Client: My target is the Veg protein from Eubacteriales: MIGQNGLASIKANIENHVGEKVTLKSNGGRKKIVVNNGVIEKTYPSIFVVRLDSDTQRTVTYSYSDVLTKSVQIVFGA

My starting nanobody is: QVQLQESGGGLVQAGGSLRLSCAASGNTSILRDMGWYRQAPGKEREFVAAILWDGDTVYADSVKGRFTISRDNAKNTVYLQMNSLKPEDTAVYYCASSSLGYWGQGTQVTVSS

The predicted pose of the binder on its target:
């Protein structure tokens, strides 16, 4: 069962990569696929913030639950 | 296509309040998590608050307890109630579905001492 333990594991893993590069792929459905590359800047209880490589003046937020459900796919070190 | 339009910005004295609105139009059914971000002159854009599709809310430490994000799904509108404003809150405020790349044009908030 990956319920609360799975979410906690994802959260801990992302927290351990603050300051590191990531690639994130968001699936918005109906051909809305967004890929962002950046650095994990900060975490909050249910979301984390990524500063974009393409525009370091901008940040994007992702929820841990979206990573758990795979609506957002994350690759570290990219 | 989704369009986001902020409103409600302006000039306010420290300690005052403002309520920002973010009206969404177009194919709004694809919108899930919504948030507010701000950018002061010479600074990076920073996260302010988010409301997740399930209603959970998240706030940056600098605004927690003073700002409240809410959503009216019938109106496709997200709000940011800003209380106890400080000069440090001066910025252009943007609403966004940032993970999907949708951003408003921004509304200026200026807090004078």
């Amino acid at each position: 069962m990956i319920g609360q333990n799975g979410l906690a594991s994802i959260k801990a893993n992302i927290e351990n990569h603050v300051g590191e590069k990531v690639t994130l792929k968001s699936n918005g459905g109906r051909k809305k696929i967004v890929v962002n590359n950046g650095v994990i800047e900060k975490t909050y209880p249910s979301i984390f913030v990524v500063r974009l490589d393409s525009d370091t003046q901008r940040t994007v937020t992702y929820s841990y639950s979206d990573v758990l459900t795979k609506s957002v796919q994350i690759v570290f070190g990219a | 296509q989704v369009q986001l339009q902020e409103s409600g910005g302006g000039l306010v004295q420290a300690g005052g309040s403002l309520r920002l609105s973010c009206a969404a139009s177009g194919n709004t059914s694809i919108l899930r998590d919504m948030g507010w971000y701000r950018q002061a002159p010479g600074k990076e854009r920073e996260f302010v608050a988010a409301i997740l599709w399930d209603g959970d809310t998240v706030y940056a430490d600098s605004v927690k307890g003073r700002f409240t994000i809410s959503r009216d799904n019938a109106k496709n509108t997200v709000y940011l109630q800003m209380n106890s404003l400080k000069p440090e809150d001066t910025a252009v405020y943007y609403c966004a579905s940032s993970s999907l790349g949708y951003w408003g044009q921004g509304t200026q908030v200026t807090v004078s001492s």

How does it sit?

Consultant: The structures and binding outcomes here are all computed, so experiments might disagree. Numbering is sequential along each chain, and residues are the binder's unless marked as the target's.

Framework Tyr37 and CDR3 Ser98 hydrogen-bond to target Thr61, on a strand. Phe47 and Val58 cover target Tyr44 and Ile47, while Glu44 and Asp61 form salt bridges with target Arg51 and Lys42, respectively.

Client: The first trial is Asp33Asn/Ser98Ala/Ser99Arg. Asp33 in CDR1 lies near target Asp66, and the serines touch target Val60, Thr61 and Tyr62. Better or worse?

Consultant: Far worse; predicted binding drops sharply. No reliable pose emerges, so contacts cannot show why.

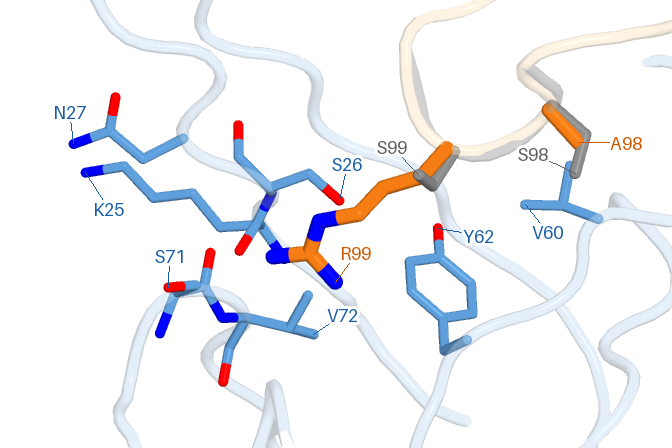
Ser99Arg and Ser98Ala are overlaid on the earlier pose near target Val60 and Tyr62, with old side chains gray, new ones orange and target residues blue. Each close-up shows one of several predicted models, with close polar atoms joined by dashes; the text counts only contacts that most of the models share.

Client: True or false: Trp53Glu/Asp56Glu/Ser99Gly would boost affinity. In CDR2, Trp53 has no steady partner and Asp56 hydrogen-bonds to target Ser46; Ser99 meets target Tyr62.

Consultant: False; predicted affinity goes far down. The binder's placement becomes uncertain, leaving the cause open.

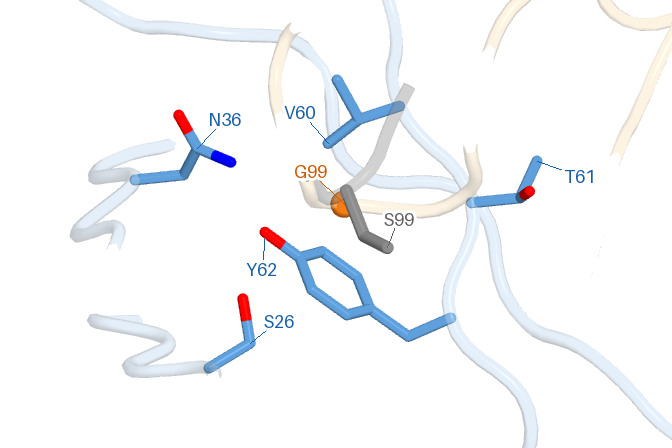
Ser99Gly is shown with target Ser26 and Tyr62.

Client: Is Ser98Tyr/Ser99Asn an upgrade? Those serines rest against target Val60 and Tyr62.

Consultant: No, a large predicted downgrade, without a trustworthy pose. Tyrosine may be too bulky beside the strand, though it wasn't tried alone.

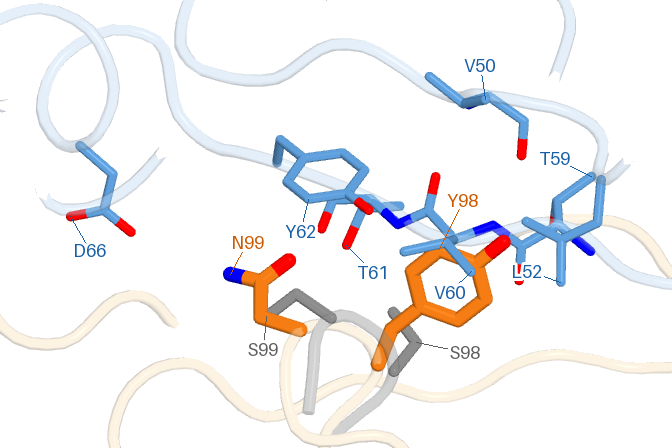
Ser98Tyr and Ser99Asn are overlaid on the earlier pose beside target Val60, Thr61 and Tyr62.

Client: I'm considering ordering Ile30Phe/Ser99Met. Ile30 in CDR1 grazes target Gly28, and Ser99 touches target Tyr62. Better or worse?

Consultant: Neither; predicted binding is about the same, so the starting design stays. Phe30 reaches target Gly29 and Arg30, and Met99 keeps target Tyr62, but Leu100 stops packing against target Lys32. Gains and losses may cancel.

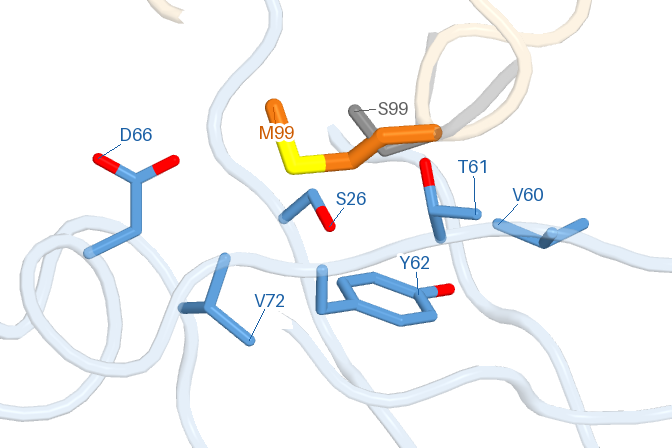
Ser99Met is shown with target Tyr62 and Val72.

Client: True or false: Asp33Asn/Leu52Pro/Ser99Glu would boost affinity. Asp33 neighbors target Asp66, Leu52 in CDR2 touches target Ile47 and Ser63, and Ser99 meets target Tyr62.

Consultant: True, predicted affinity goes up, making this the best design so far. Asn33 hydrogen-bonds to target Thr61's backbone and side chain. Pro52 keeps target Ile47, while Glu99 keeps target Tyr62 and bonds through its backbone to target Ser26. Asp54 gains a hydrogen bond to target Ser65 as Asp56 loses its own.

Replacing a repelled carboxylate with a hydrogen-bonding amide at 33 plausibly helps. However, the substitutions came together, and Glu99 brings its own negative charge near target Asp66.

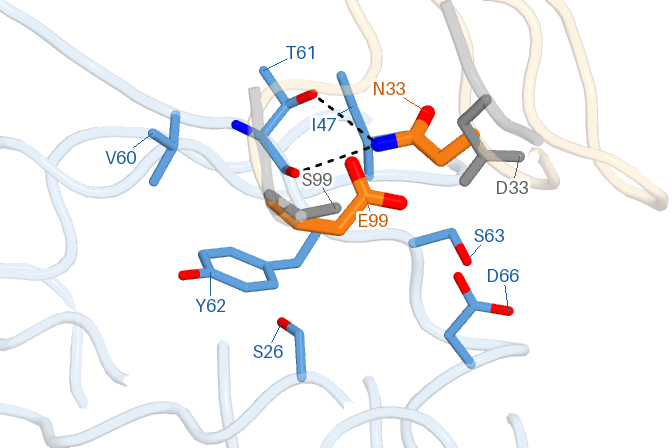
Ser99Glu and Asp33Asn are shown with target Ser26, Thr61, Tyr62 and Asp66.

Client: On that design, is Gly55Gln/Ser98Val an upgrade? Gly55 in CDR2 brushes target Ser46, and Ser98 bonds to target Thr61's backbone.

Consultant: No, a steep predicted downgrade, with no dependable pose. Valine lacks serine's hydroxyl, and glutamine could strain the loop; either might contribute.

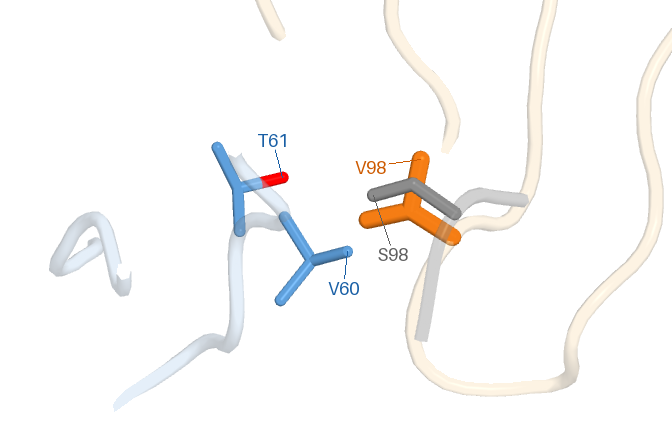
Ser98Val is shown with target Val60 and Thr61.

Client: Does Ile30Gly/Asp54Ser bind better or worse? Ile30 skims target Gly28, and Asp54 hydrogen-bonds to target Ser65.

Consultant: Better; predicted binding improves, and both substitutions carry forward. Gly30 still only skims target Gly28, Ser54 bonds to target Ser65 through its backbone, and Asn27 now rests against target Arg30. Glycine may let CDR1 settle closer, but its share isn't isolated.

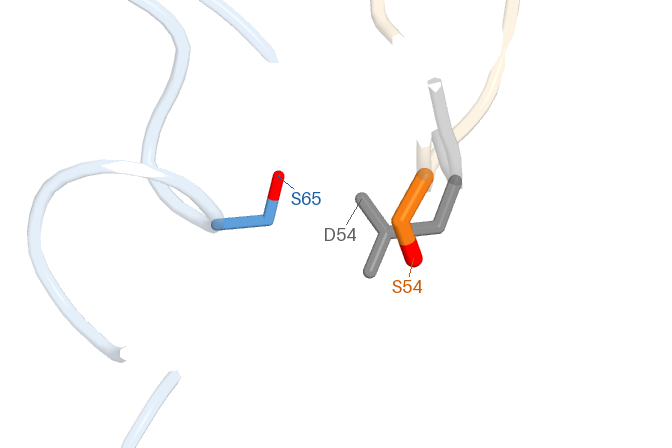
Asp54Ser is shown with target Ser65.

Client: True or false: Asn33Asp/Ser98Gly would boost affinity. Both current residues hydrogen-bond to target Thr61.

Consultant: False; computed affinity falls heavily, and the pose is unresolved. Removing both side-chain donors may loosen the hold on that strand.

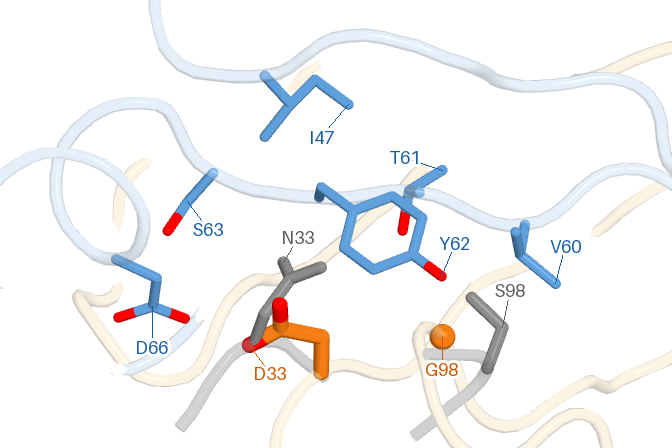
Asn33Asp and Ser98Gly are shown with target Val60, Thr61 and Asp66.

Client: Is Asn33Asp/Pro52Leu/Glu99Ser an upgrade? Asn33 touches target Thr61 and Ser63, Pro52 target Ile47, and Glu99 target Ser26 and Tyr62.

Consultant: No, restoring these starting residues is a predicted downgrade. Asp33 bonds to target Ser63 instead of Thr61 and again neighbors target Asp66. Leu52 adds target Ser63, and Ser99 keeps the backbone bond to target Ser26. That points tentatively to position 33, although packing against target Ser26 is also lost.

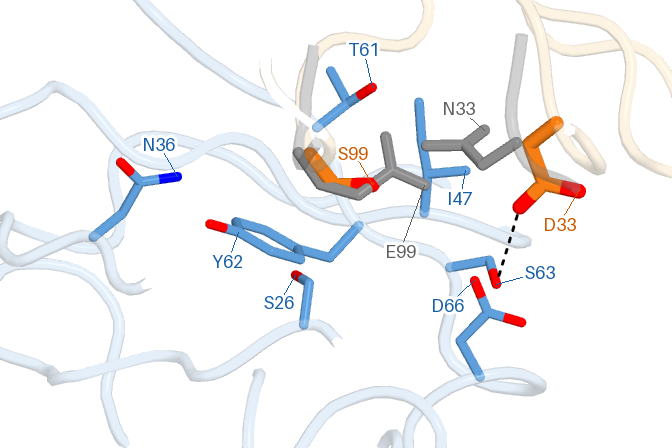
Glu99Ser and Asn33Asp are shown with target Ser26, Thr61, Ser63 and Asp66.

Client: Would Gly30Asp/Asp56Arg bind better or worse? Gly30 grazes target Gly28, and Asp56's backbone now bonds to target Ser46.

Consultant: Much worse; modelled binding drops. Yet Asp30 packs against target Gly28 and forms a salt bridge with target Arg30, while Arg56 keeps the backbone bond. The contacts don't explain the loss.

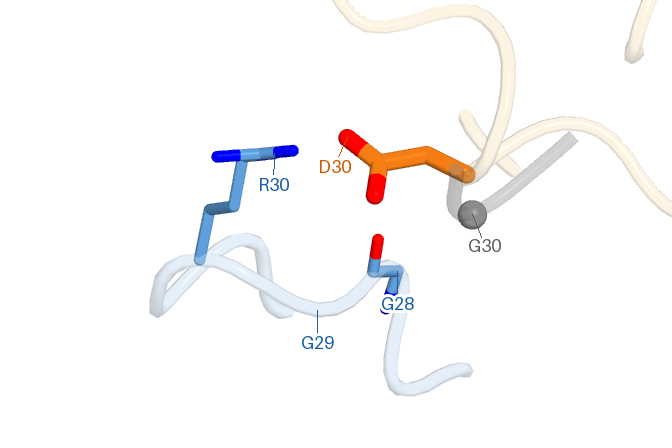
Gly30Asp is shown with target Gly28, Gly29 and Arg30.

Client: True or false: Asn33Arg/Gly55Thr would boost affinity. Asn33 bonds to target Thr61, and Gly55 lightly contacts target Ser46.

Consultant: False; expected affinity plunges, and no convincing pose remains. Arginine might seem suited to target Asp66, but it may be too long here, or position 55 may need glycine.

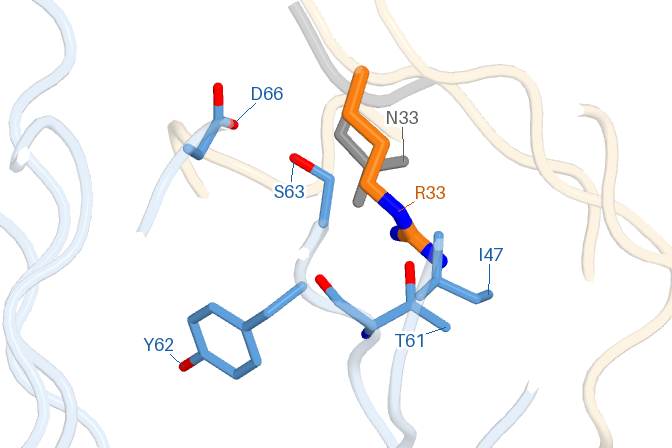
Asn33Arg is overlaid on the earlier pose near target Thr61, Ser63 and Asp66.

Client: Is Ser98Thr/Tyr102Val an upgrade? Ser98 touches target Val60 and Thr61, and Tyr102 in CDR3 lies against target Lys32.

Consultant: No, a major predicted downgrade. Thr98 preserves serine's contacts, but Val102 has no steady partner. Pro52 shifts from target Ile47 to Ser63, and Leu100 leaves target Ser26 and Gly28. The missing ring or threonine's extra methyl may disturb the wider fit.

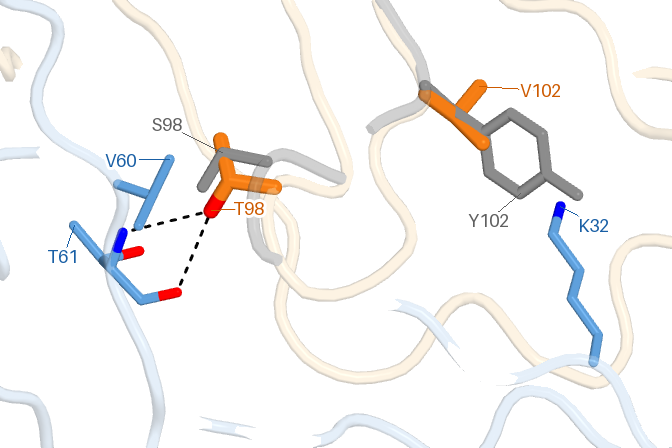
Ser98Thr and Tyr102Val are shown with target Lys32, Val60 and Thr61.

Client: I'm weighing Ser54Lys/Leu100Ile. Ser54's backbone bonds to target Ser65, and Leu100 in CDR3 covers target Ser26 and Gly28. Better or worse?

Consultant: Far worse; predicted binding drops. Lys54 hardly reaches target Ser65, and Ile100 retains only target Gly28. Isoleucine branches nearer the backbone and may fit less well, though the lost hydrogen bond could also matter.

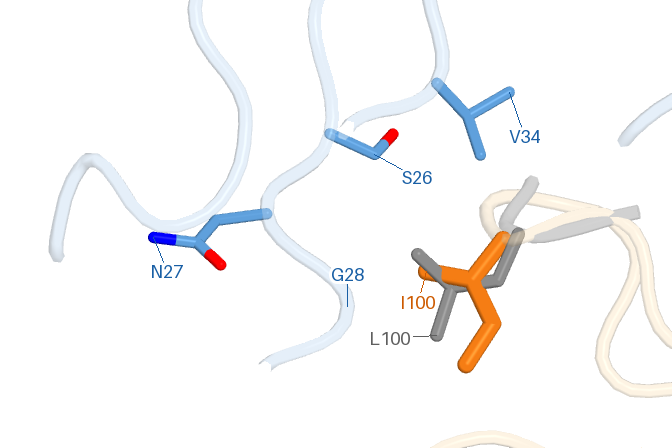
Leu100Ile is shown with target Ser26 and Gly28.

Client: True or false: Asn27Thr/Pro52Val/Ser98Ala would boost affinity. Asn27 bonds to target Arg30, Pro52 touches target Ile47, and Ser98 bonds to target Thr61.

Consultant: False; predicted affinity goes down. Thr27 only brushes target Arg30, Val52 meets target Ser63 instead, and Ala98 touches target Val60 without serine's hydrogen bond. Any of these losses could contribute.

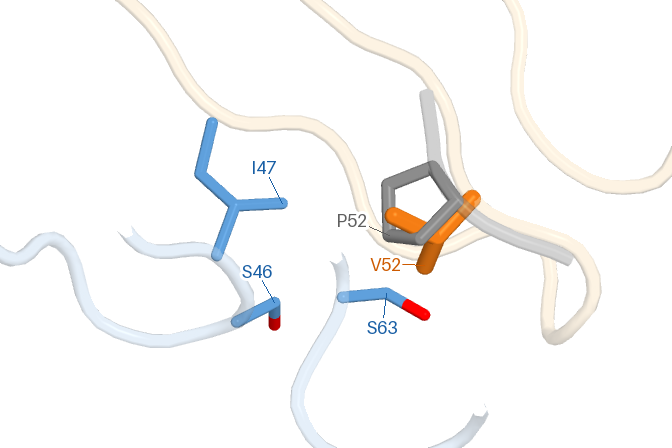
Pro52Val is shown with target Ser46, Ile47 and Ser63.

Client: Is Val58Trp/Leu100Gln an upgrade? Val58 in CDR2 sits against target Tyr44 and Ile47, and Leu100 against target Ser26 and Gly28.

Consultant: No, a severe predicted downgrade, with no settled placement. Tryptophan may crowd the hydrophobic patch, or polar glutamine may replace leucine poorly.

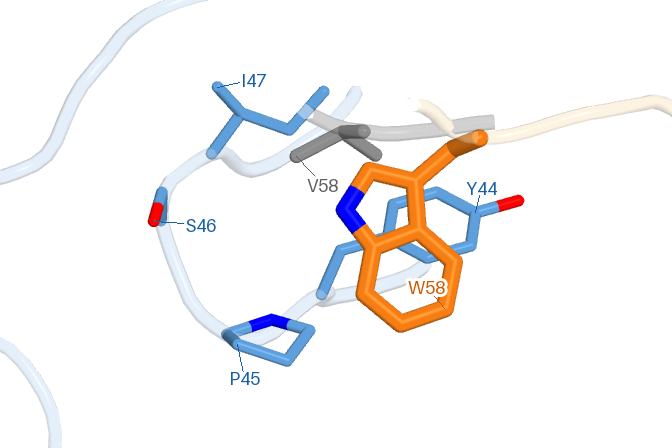
Val58Trp is shown with target Tyr44 and Ile47.

Client: Does Trp53Glu/Tyr59His bind better or worse? In CDR2, Trp53 lacks a stable contact and Tyr59 grazes target Tyr44.

Consultant: Better; predicted binding improves, giving a new best design so far. His59 still grazes target Tyr44, Glu53 sits near the like-charged target Asp66, and Glu99 loses its bond to target Ser26. These contacts don't account for the gain. Trp53Glu also appeared in an earlier losing combination, so a group's outcome cannot judge each member.

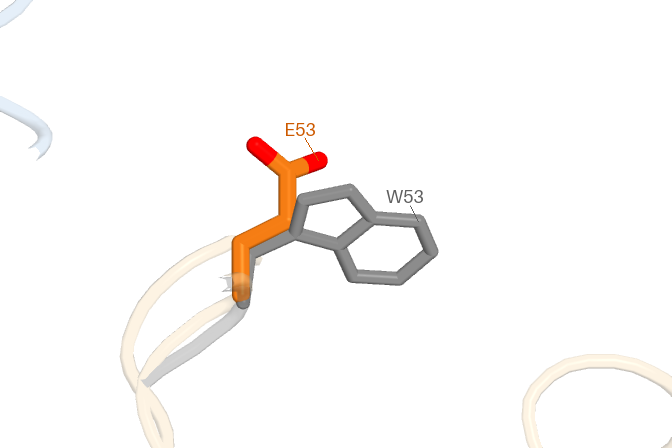
Trp53Glu is shown with no target residue close enough to draw.

Client: True or false: Asn27Tyr/Gly30Leu/Ser98Ala would boost affinity. Asn27 touches target Arg30, Gly30 skims target Gly28, and Ser98 bonds to target Thr61.

Consultant: False; predicted affinity falls a long way. Tyr27 keeps target Arg30, Leu30 covers target Gly28 and Gly29, and hydrogen bonds appear elsewhere, but Ala98 loses serine's bond. That loss or a less flexible CDR1 may outweigh the additions.

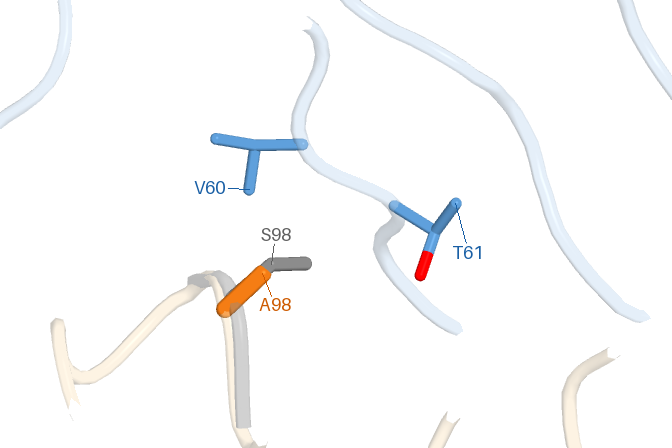
Ser98Ala is shown with target Val60 and Thr61.

Client: Which design is best overall?

Consultant: The one carrying Ile30Gly/Asp33Asn/Leu52Pro/Trp53Glu/Asp54Ser/Tyr59His/Ser99Glu has a confidently modelled interface and is predicted to bind far better than the start: QVQLQESGGGLVQAGGSLRLSCAASGNTSGLRNMGWYRQAPGKEREFVAAIPESGDTVHADSVKGRFTISRDNAKNTVYLQMNSLKPEDTAVYYCASSELGYWGQGTQVTVSS

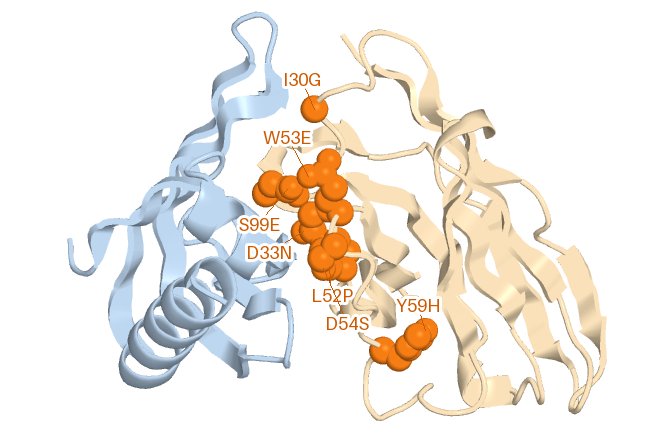
The final complex shows the target in pale blue, the binder in pale orange and the substituted side chains as orange spheres.

Client: So what does this target want?

Consultant: The predictions favor compact hydrogen-bonding side chains, Asn33 and Ser98, joining Tyr37 at target Thr61. Every trial replacing Ser98 lost ground, although none changed it alone.

They also favor nonpolar cover for the target's Tyr44 and Ile47 patch from Phe47, Ala50, Pro52 and Val58, with Leu100 against target Ser26 and Gly28 and Tyr102 against target Lys32. Around these, Arg32, Glu44 and Asp61 pair with target Asp66, Arg51 and Lys42, respectively. Small residues at 30 and 54 did well together.

The predictions discourage Asp or Arg at 33, bulk at 55 or 58, and positive charge at 54 or 56, though each warning comes from combined substitutions. Above all, they favor preserving the fit along the target's Thr61 strand over simply adding contacts at the edges.